# A nanobody against the RNase P protein of Desulfurella

The starting nanobody lays its CDR3 along an exposed strand of the target, the ribonuclease P protein component from Desulfurella, while CDR1 and CDR2 rest on a neighbouring helix. All structures and outcomes here are computed, with each mutation's effect inferred from a modelled complex rather than measured.

Target: MGNLKFDFERINKSKEFTYLYNEGRRYVSVFFIVFLKKDASYAKRVGVVASKKIGKAVLRNKAKRRMKEVMRLSKEYIKAGTSIVLVARKPVITADFKLLIETFQNILEKFYQYEDNKQNS

Starting nanobody: QVKLEESGGGSVQAGGSLRLSCAASGHIDNPLAWGWFRQVPGKEREGVARIFVSRGTTWYADSVRDRFTISQDNAKNTVYLQMNSLKLEDTAIYYCTLLGFYVDGDPSNLLVWGQGTQVTVSS

The two are predicted to dock like this:
Amino acid sequence: MGNLKFDFERINKSKEFTYLYNEGRRYVSVFFIVFLKKDASYAKRVGVVASKKIGKAVLRNKAKRRMKEVMRLSKEYIKAGTSIVLVARKPVITADFKLLIETFQNILEKFYQYEDNKQNS
Amino acid sequence: QVKLEESGGGSVQAGGSLRLSCAASGHIDNPLAWGWFRQVPGKEREGVARIFVSRGTTWYADSVRDRFTISQDNAKNTVYLQMNSLKLEDTAIYYCTLLGFYVDGDPSNLLVWGQGTQVTVSS
């Protein structure tokens, strides 16, 4: 994760990605798919994925860098014990960066509203 | 299925004003942002203005800043574009958009476009 290590724990094991794909809540946007799960830990765990469907390595690396930066700039919106995986879609590579940030932060708000309502019901 | 319908276009002399409206109908899942784009025939579409549904944060292209104002009425699922001090170069087809996201299902209507409304500015 490079620049994320000061604020986040890295998701880098296949088992951890698979867990989030199966057990996390899935949010789909034009730019990326977000998998979110909350637990009782103190950690904020993050991962990014850009498959071969995105294109060659240069494009995949660009997608990953942009998604990492979105998460870095959103760190104060991410609560403790949250695990996050962003899966790139092609438009993430060229989209207006403020739009990416707002999209991600709105998804986080929806997720935490869902989590709060689940606890109260 | 979400559908967008623009209205309020027409002809106006330079220096005049127009107000565009765009109403959404159908089921809207998690609306994120309204947008206005414009296109001069033979050229690529360009973004004009955007407003985020939840926070009301706006963005404007430099060419329209301080002349155009985007606003929303979420109770009516409607976005507006107030265009003041119109110039010849504002002549274009104007399109509204609605951007959203989807939860735990197949994505549909993540980005919806209207059919467009003509704005013509004459001297």

Numbering is sequential along each chain, with no antibody scheme. Binder Y102 and D104 pair backbone to backbone with target V28 and R26, and binder F101 sits between that strand and the helix. From CDR2, R50 forms a salt bridge with target D96, and R55 with target E102 and E109. Each mutant is built on and compared with the working design, the best so far.

## 1. N30->Q + L110->D

This pair is predicted to be very harmful. Q30 adds a hydrogen bond to target K110. D110 gains a salt bridge to target R89 and a hydrogen bond to the V30 backbone, but loses leucine's packing on V28 and S29. The new polar bonds may not repay the cost of putting a charge on this largely nonpolar patch.

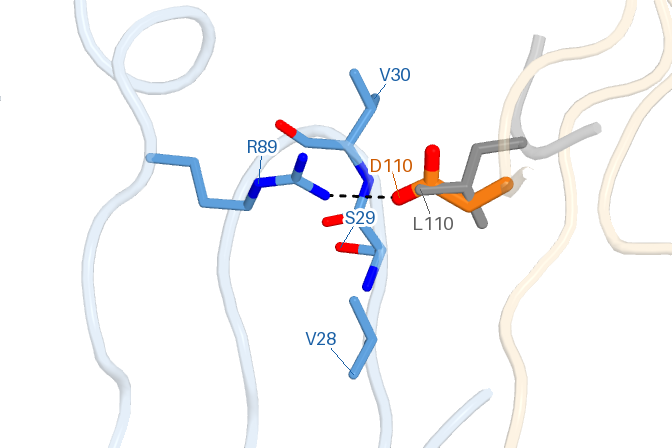
Binder L110->D near target V28, S29, V30 and R89, with the old side chain gray, the new one orange and target residues blue. Throughout, dashed lines are the polar contacts of just the one model drawn; the text goes by what most predictions agree on, which may be fewer bonds.

## 2. D104->E + L111->E

Predicted binding is improved, and this becomes the working design. E104 keeps the strand pairing, and its longer side chain now lies against target R25 and R26, a plausible home for an acid. Position 111 only grazes target V30 either way, so E104 is the likelier contributor, though the two are not separated.

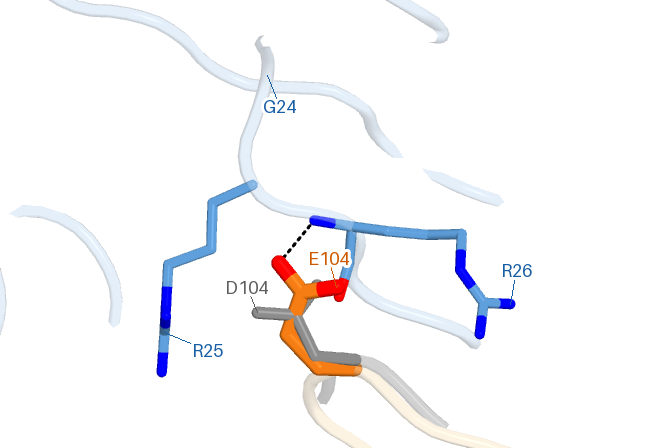
Binder D104->E beside target G24, R25 and R26.

## 3. Y102->L + G105->A

Predicted binding is essentially unchanged, so the working design stays. Both positions hydrogen-bond through their backbones, 102 to target V28 and 105 to target R26. Those bonds survive, which probably explains the tolerance.

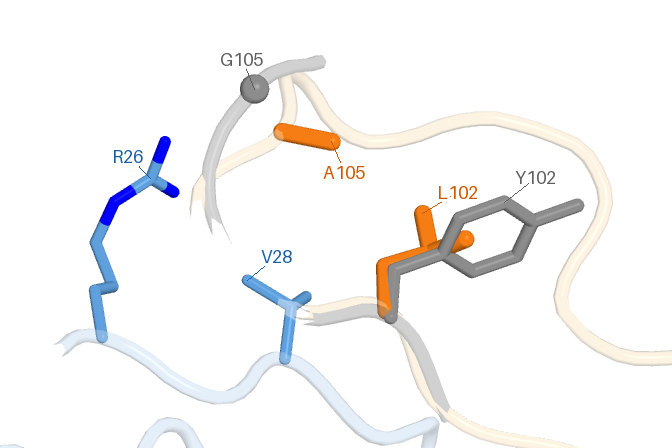
Binder Y102->L + G105->A alongside target R26 and V28.

## 4. F101->Y + E104->Q

The modelled interface deteriorates. Y101 keeps most of phenylalanine's contacts but loses target N106, while Q104 keeps the glutamate's contacts without its charge. Either a hydroxyl in a snug site or weaker attraction to the target arginines could be responsible.

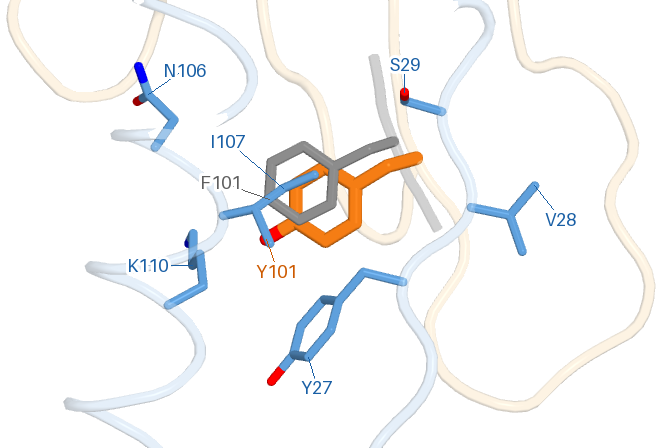
Binder F101->Y among target Y27, S29, N106, I107 and K110.

## 5. E104->N + E111->Y

This mutant is a poorer predicted binder. The shorter N104 retains its hydrogen bonds to the target backbone but no longer lies against R25 and R26. Y111 makes fuller contact with target V30, yet the pair removes two negative charges opposite a basic protein, which may matter more.

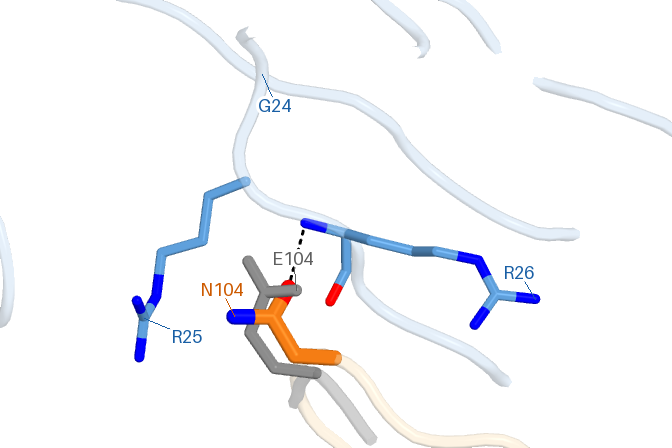
Binder E104->N beside target G24, R25 and R26.

## 6. F52->W + V103->E

Predicted binding is sharply reduced. W52 touches the same helix residues as phenylalanine, target L99 and E102. E103 forms a salt bridge with target R25 and contacts Y27 and K110. The contacts show no obvious cause, though a carboxylate against the Y27 ring or the bulk of tryptophan could be costly.

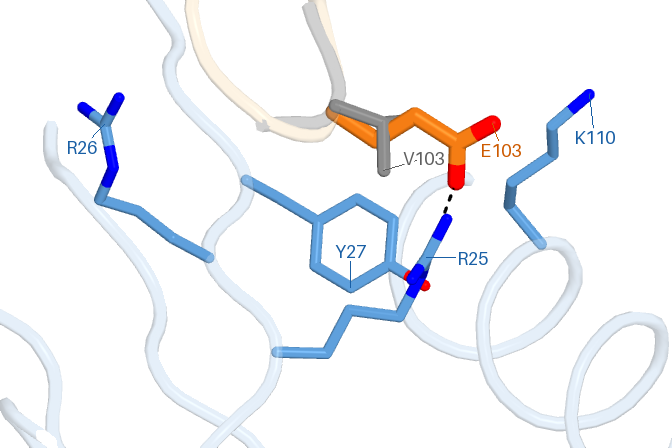
Binder V103->E near target R25, Y27 and K110.

## 7. Y102->F + V103->F

The mutant is predicted to bind more weakly. F102 preserves the pairing with target V28, and F103 still covers target R25 and Y27. Further along, however, binder E104 and G105 each lose a hydrogen bond to target R26, and E104 leaves R25. The larger ring at 103 may be displacing the loop.

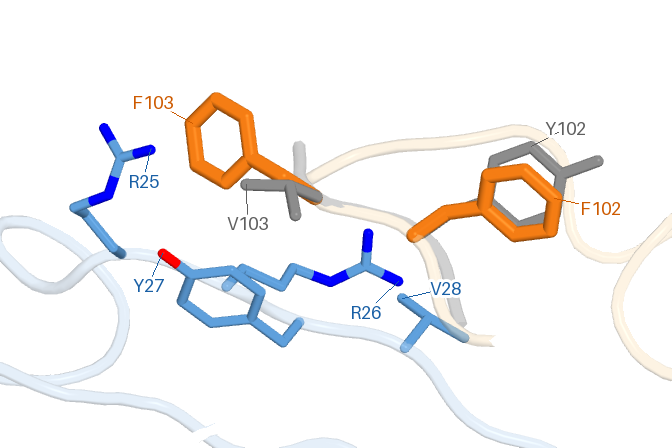
Binder Y102->F + V103->F along target R25 to V28.

## 8. F52->L + R55->H

These CDR2 mutations are predicted to be harmful. L52 keeps the same partners, but H55 offers only a hydrogen bond to target E102, where arginine bridged E102 and E109 and reached Q105 and Y77. Histidine is probably too short and too weakly charged. Binder L99 also loses its packing on target F31 and L99.

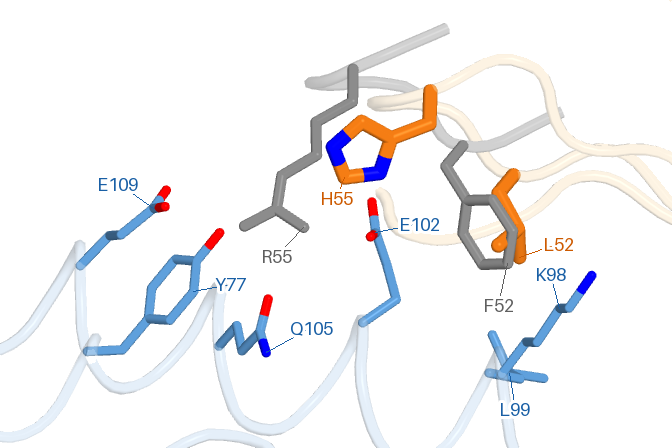
Binder F52->L + R55->H facing target L99, E102, Q105 and E109.

## 9. A33->F + L99->A

Here the modelled interface deteriorates. Alanine at binder 99 cannot reach target F31 and L99, which leucine covered. F33 picks up target F31, and binder W59 gains a hydrogen bond to target D96, but these apparently do not replace the leucine.

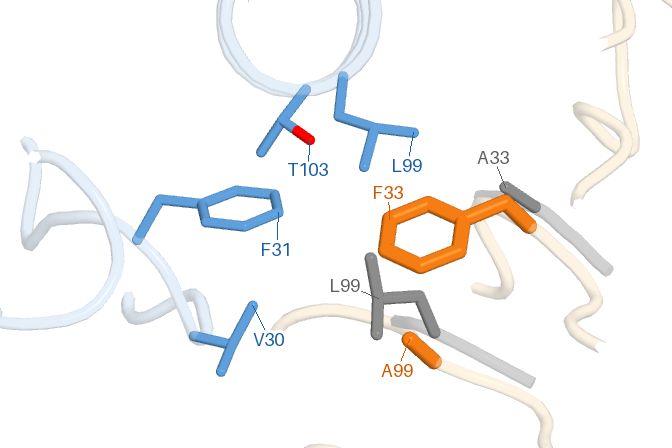
Binder A33->F + L99->A near target V30, F31 and L99.

## 10. L32->I + Y102->L

The result is a better predicted binder and is carried forward. I32 meets target T103 and N106 as leucine did, and L102 keeps its backbone pairing. Binder F52 gains target K98, while some CDR3 packing on target R25 and F31 goes. Y102->L was neutral alongside G105->A, which hints at a better fit from isoleucine, although the contacts do not show why.

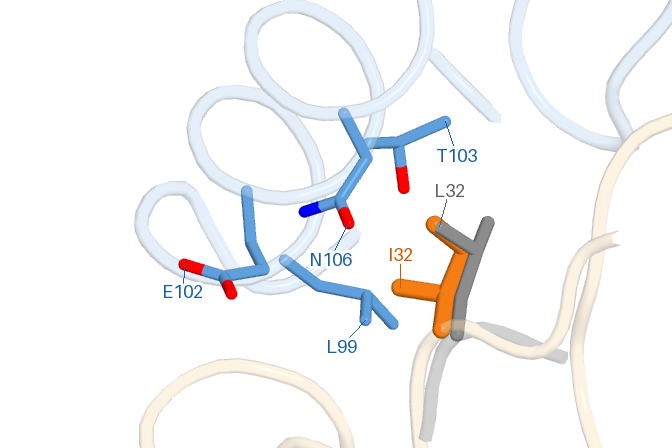
Binder L32->I against target T103 and N106.

## 11. G100->R + D106->G

The modelled interface improves, making this the working design. R100 has no lasting target contact, and G106 only brushes target V28. The gains lie elsewhere: binder N30 packs against target K110 and binder L99 against V30 and F31, though binder I32 leaves N106. I would infer an indirect effect on how CDR3 settles.

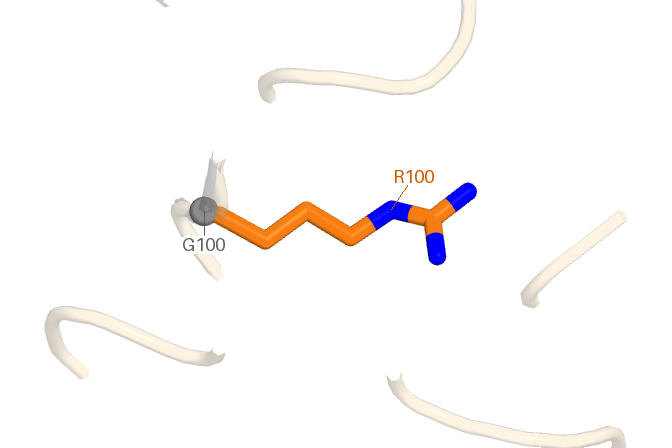
Binder G100->R, with no target residue close enough to draw.

## 12. F101->V + P107->A

The mutant is predicted to bind far more weakly. V101 still reaches target Y27 and I107 but gives up S29, N106 and K110, and binder N30 and V103 also lose contacts with K110. Position 107 stays marginal. An underfilled site between strand and helix is the likely cause, though losing proline may also loosen the loop.

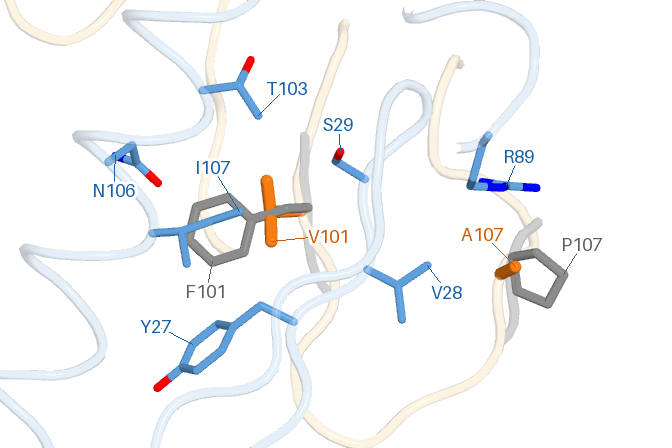
Binder F101->V + P107->A near target Y27, V28, R89, N106 and I107.

## 13. E104->N + E111->L

This pair is predicted to be harmless but brings no gain, and is not kept. N104 loses the salt bridge and packing that glutamate now makes with target R26, while retaining the backbone pairing. L111 hardly meets target V30. In this background, then, the two acids look dispensable.

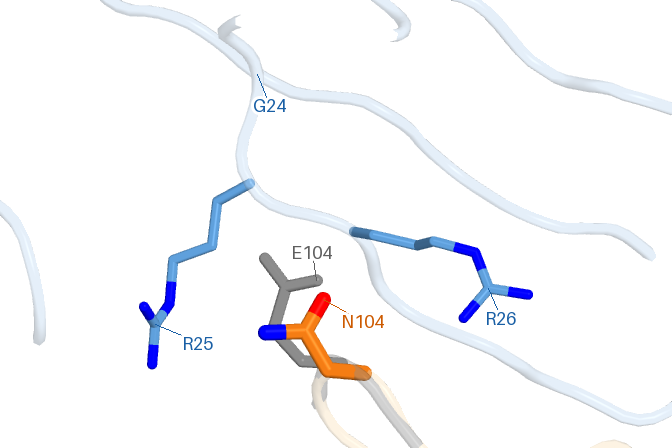
Binder E104->N next to target R25 and R26.

## 14. I32->F + A33->L

Predicted binding is greatly reduced. F32 still touches target T103, and L33 now packs against target L99. Around them, binder N30, F52 and S54 lose contacts with target K110, K98 and N106 respectively. The added bulk seems to push CDR1 and CDR2 off the helix.

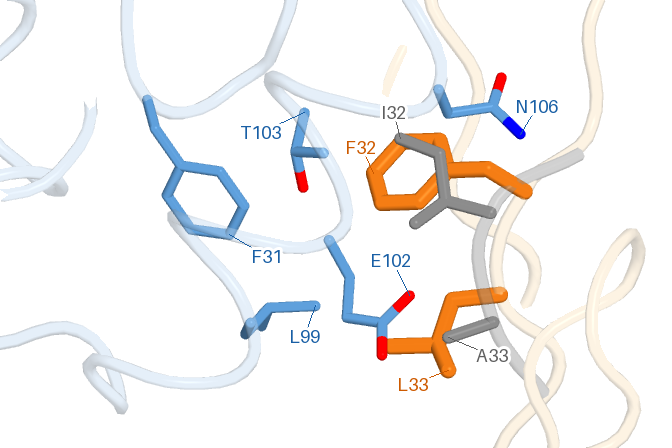
Binder I32->F + A33->L facing target L99, T103 and N106.

## 15. F52->D + E104->Y

The modelled interface deteriorates badly. D52 abandons the ring's packing on target K98, L99 and E102 and puts a negative charge beside E102, with which binder R55 loses its salt bridge. Y104 trades its own salt bridge for packing on target R25 and keeps the strand pairing. Repulsion at 52 looks the stronger explanation.

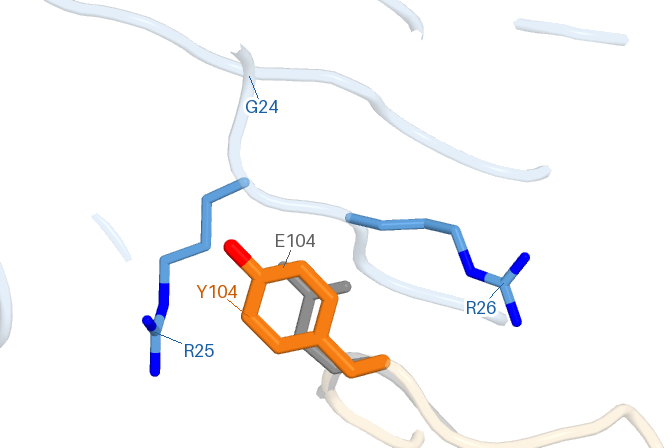
Binder E104->Y beside target R25 and R26.

## 16. I32->L + E104->N

This combination is a poorer predicted binder. L32 regains target N106, but N104 keeps only the backbone pairing, and binder L99 and V103 lose target V30 and K110. Since N104 was tolerated alongside L111, this again suggests, without isolating it, a preference for isoleucine at 32.

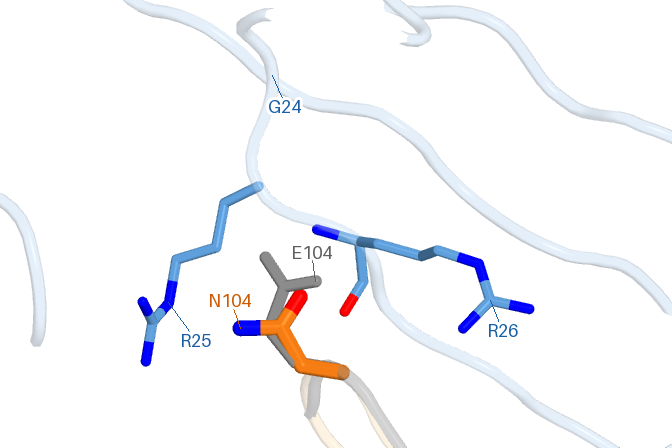
Binder E104->N near target G24, R25 and R26.

## 17. V103->P + G106->F

Predicted binding is reduced. P103 makes a backbone hydrogen bond to target R26 but gives up valine's packing on R25, Y27 and K110, and binder E104 loses its strand pairing. F106 finds no stable partner. Proline's constrained backbone probably distorts the paired segment.

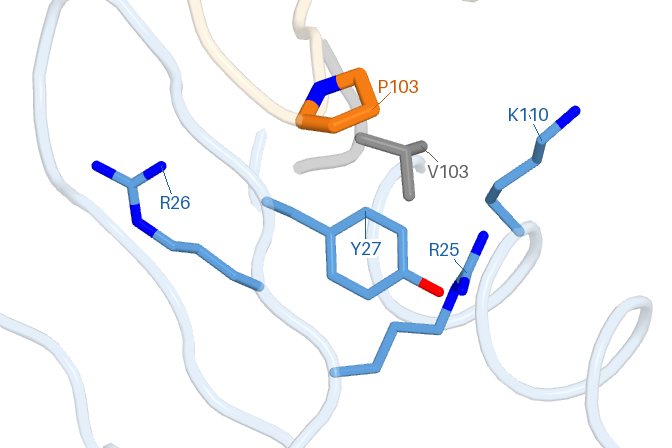
Binder V103->P near target R25, R26, Y27 and K110.

## 18. G106->L + P107->L

Predicted binding is about unchanged, and the working design stands. L106 only skims target V28, whereas L107 packs against target V28, I33 and R89. The extra contact may be offset by losing the glycine and proline that shape the loop.

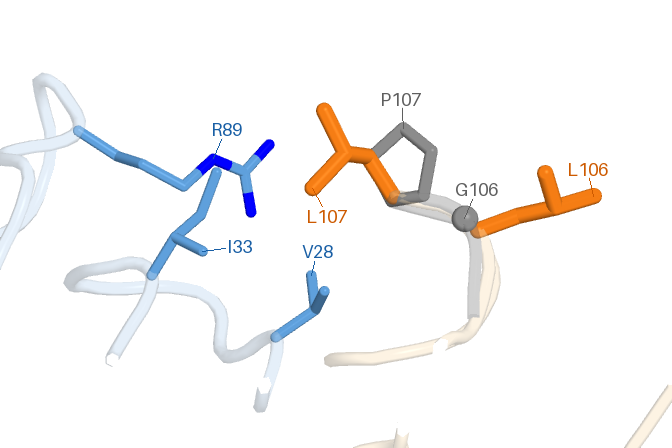
Binder G106->L + P107->L near target V28, I33 and R89.

## What the target wants

The best design is mutant 11, carrying L32->I + G100->R + Y102->L + D104->E + D106->G + L111->E. It is a far better predicted binder than the start, with a confidently modelled interface.

Final nanobody: QVKLEESGGGSVQAGGSLRLSCAASGHIDNPIAWGWFRQVPGKEREGVARIFVSRGTTWYADSVRDRFTISQDNAKNTVYLQMNSLKLEDTAIYYCTLLRFLVEGGPSNLEVWGQGTQVTVSS

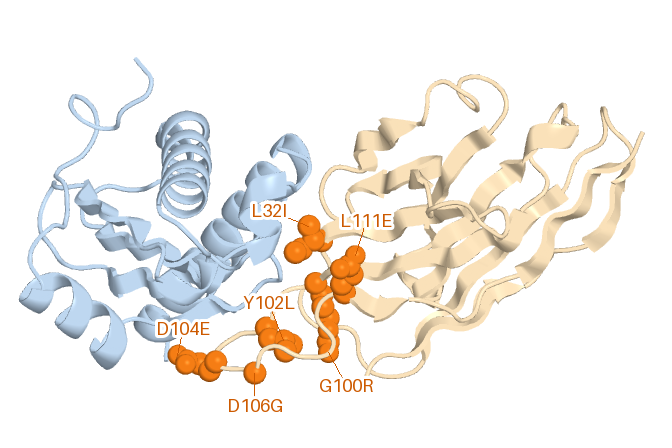
The final complex, with the target pale blue, the binder pale orange and side chains that differ from the start as orange spheres.

The predictions favor a CDR3 whose backbone at 102 and 104 pairs with target V28 and R26. Those side chains have some latitude, with leucine and glutamate in the best design. Nonpolar packing surrounds the pairing: phenylalanine at binder 101 between strand and helix, compact valine at 103 over target Y27, and leucines at 99 and 110 around target V30.

On the helix, they favor isoleucine at binder 32 beside a small residue at 33, phenylalanine at 52, and arginines at 50 and 55 facing target D96 and E102.

Because the mutations came in pairs, the cautions are inferences. The predictions disfavor shrinking binder 99 or 101, crowding 32 and 33, proline or a large ring at 103, and acids at 52, 103 or 110, even where a new salt bridge forms.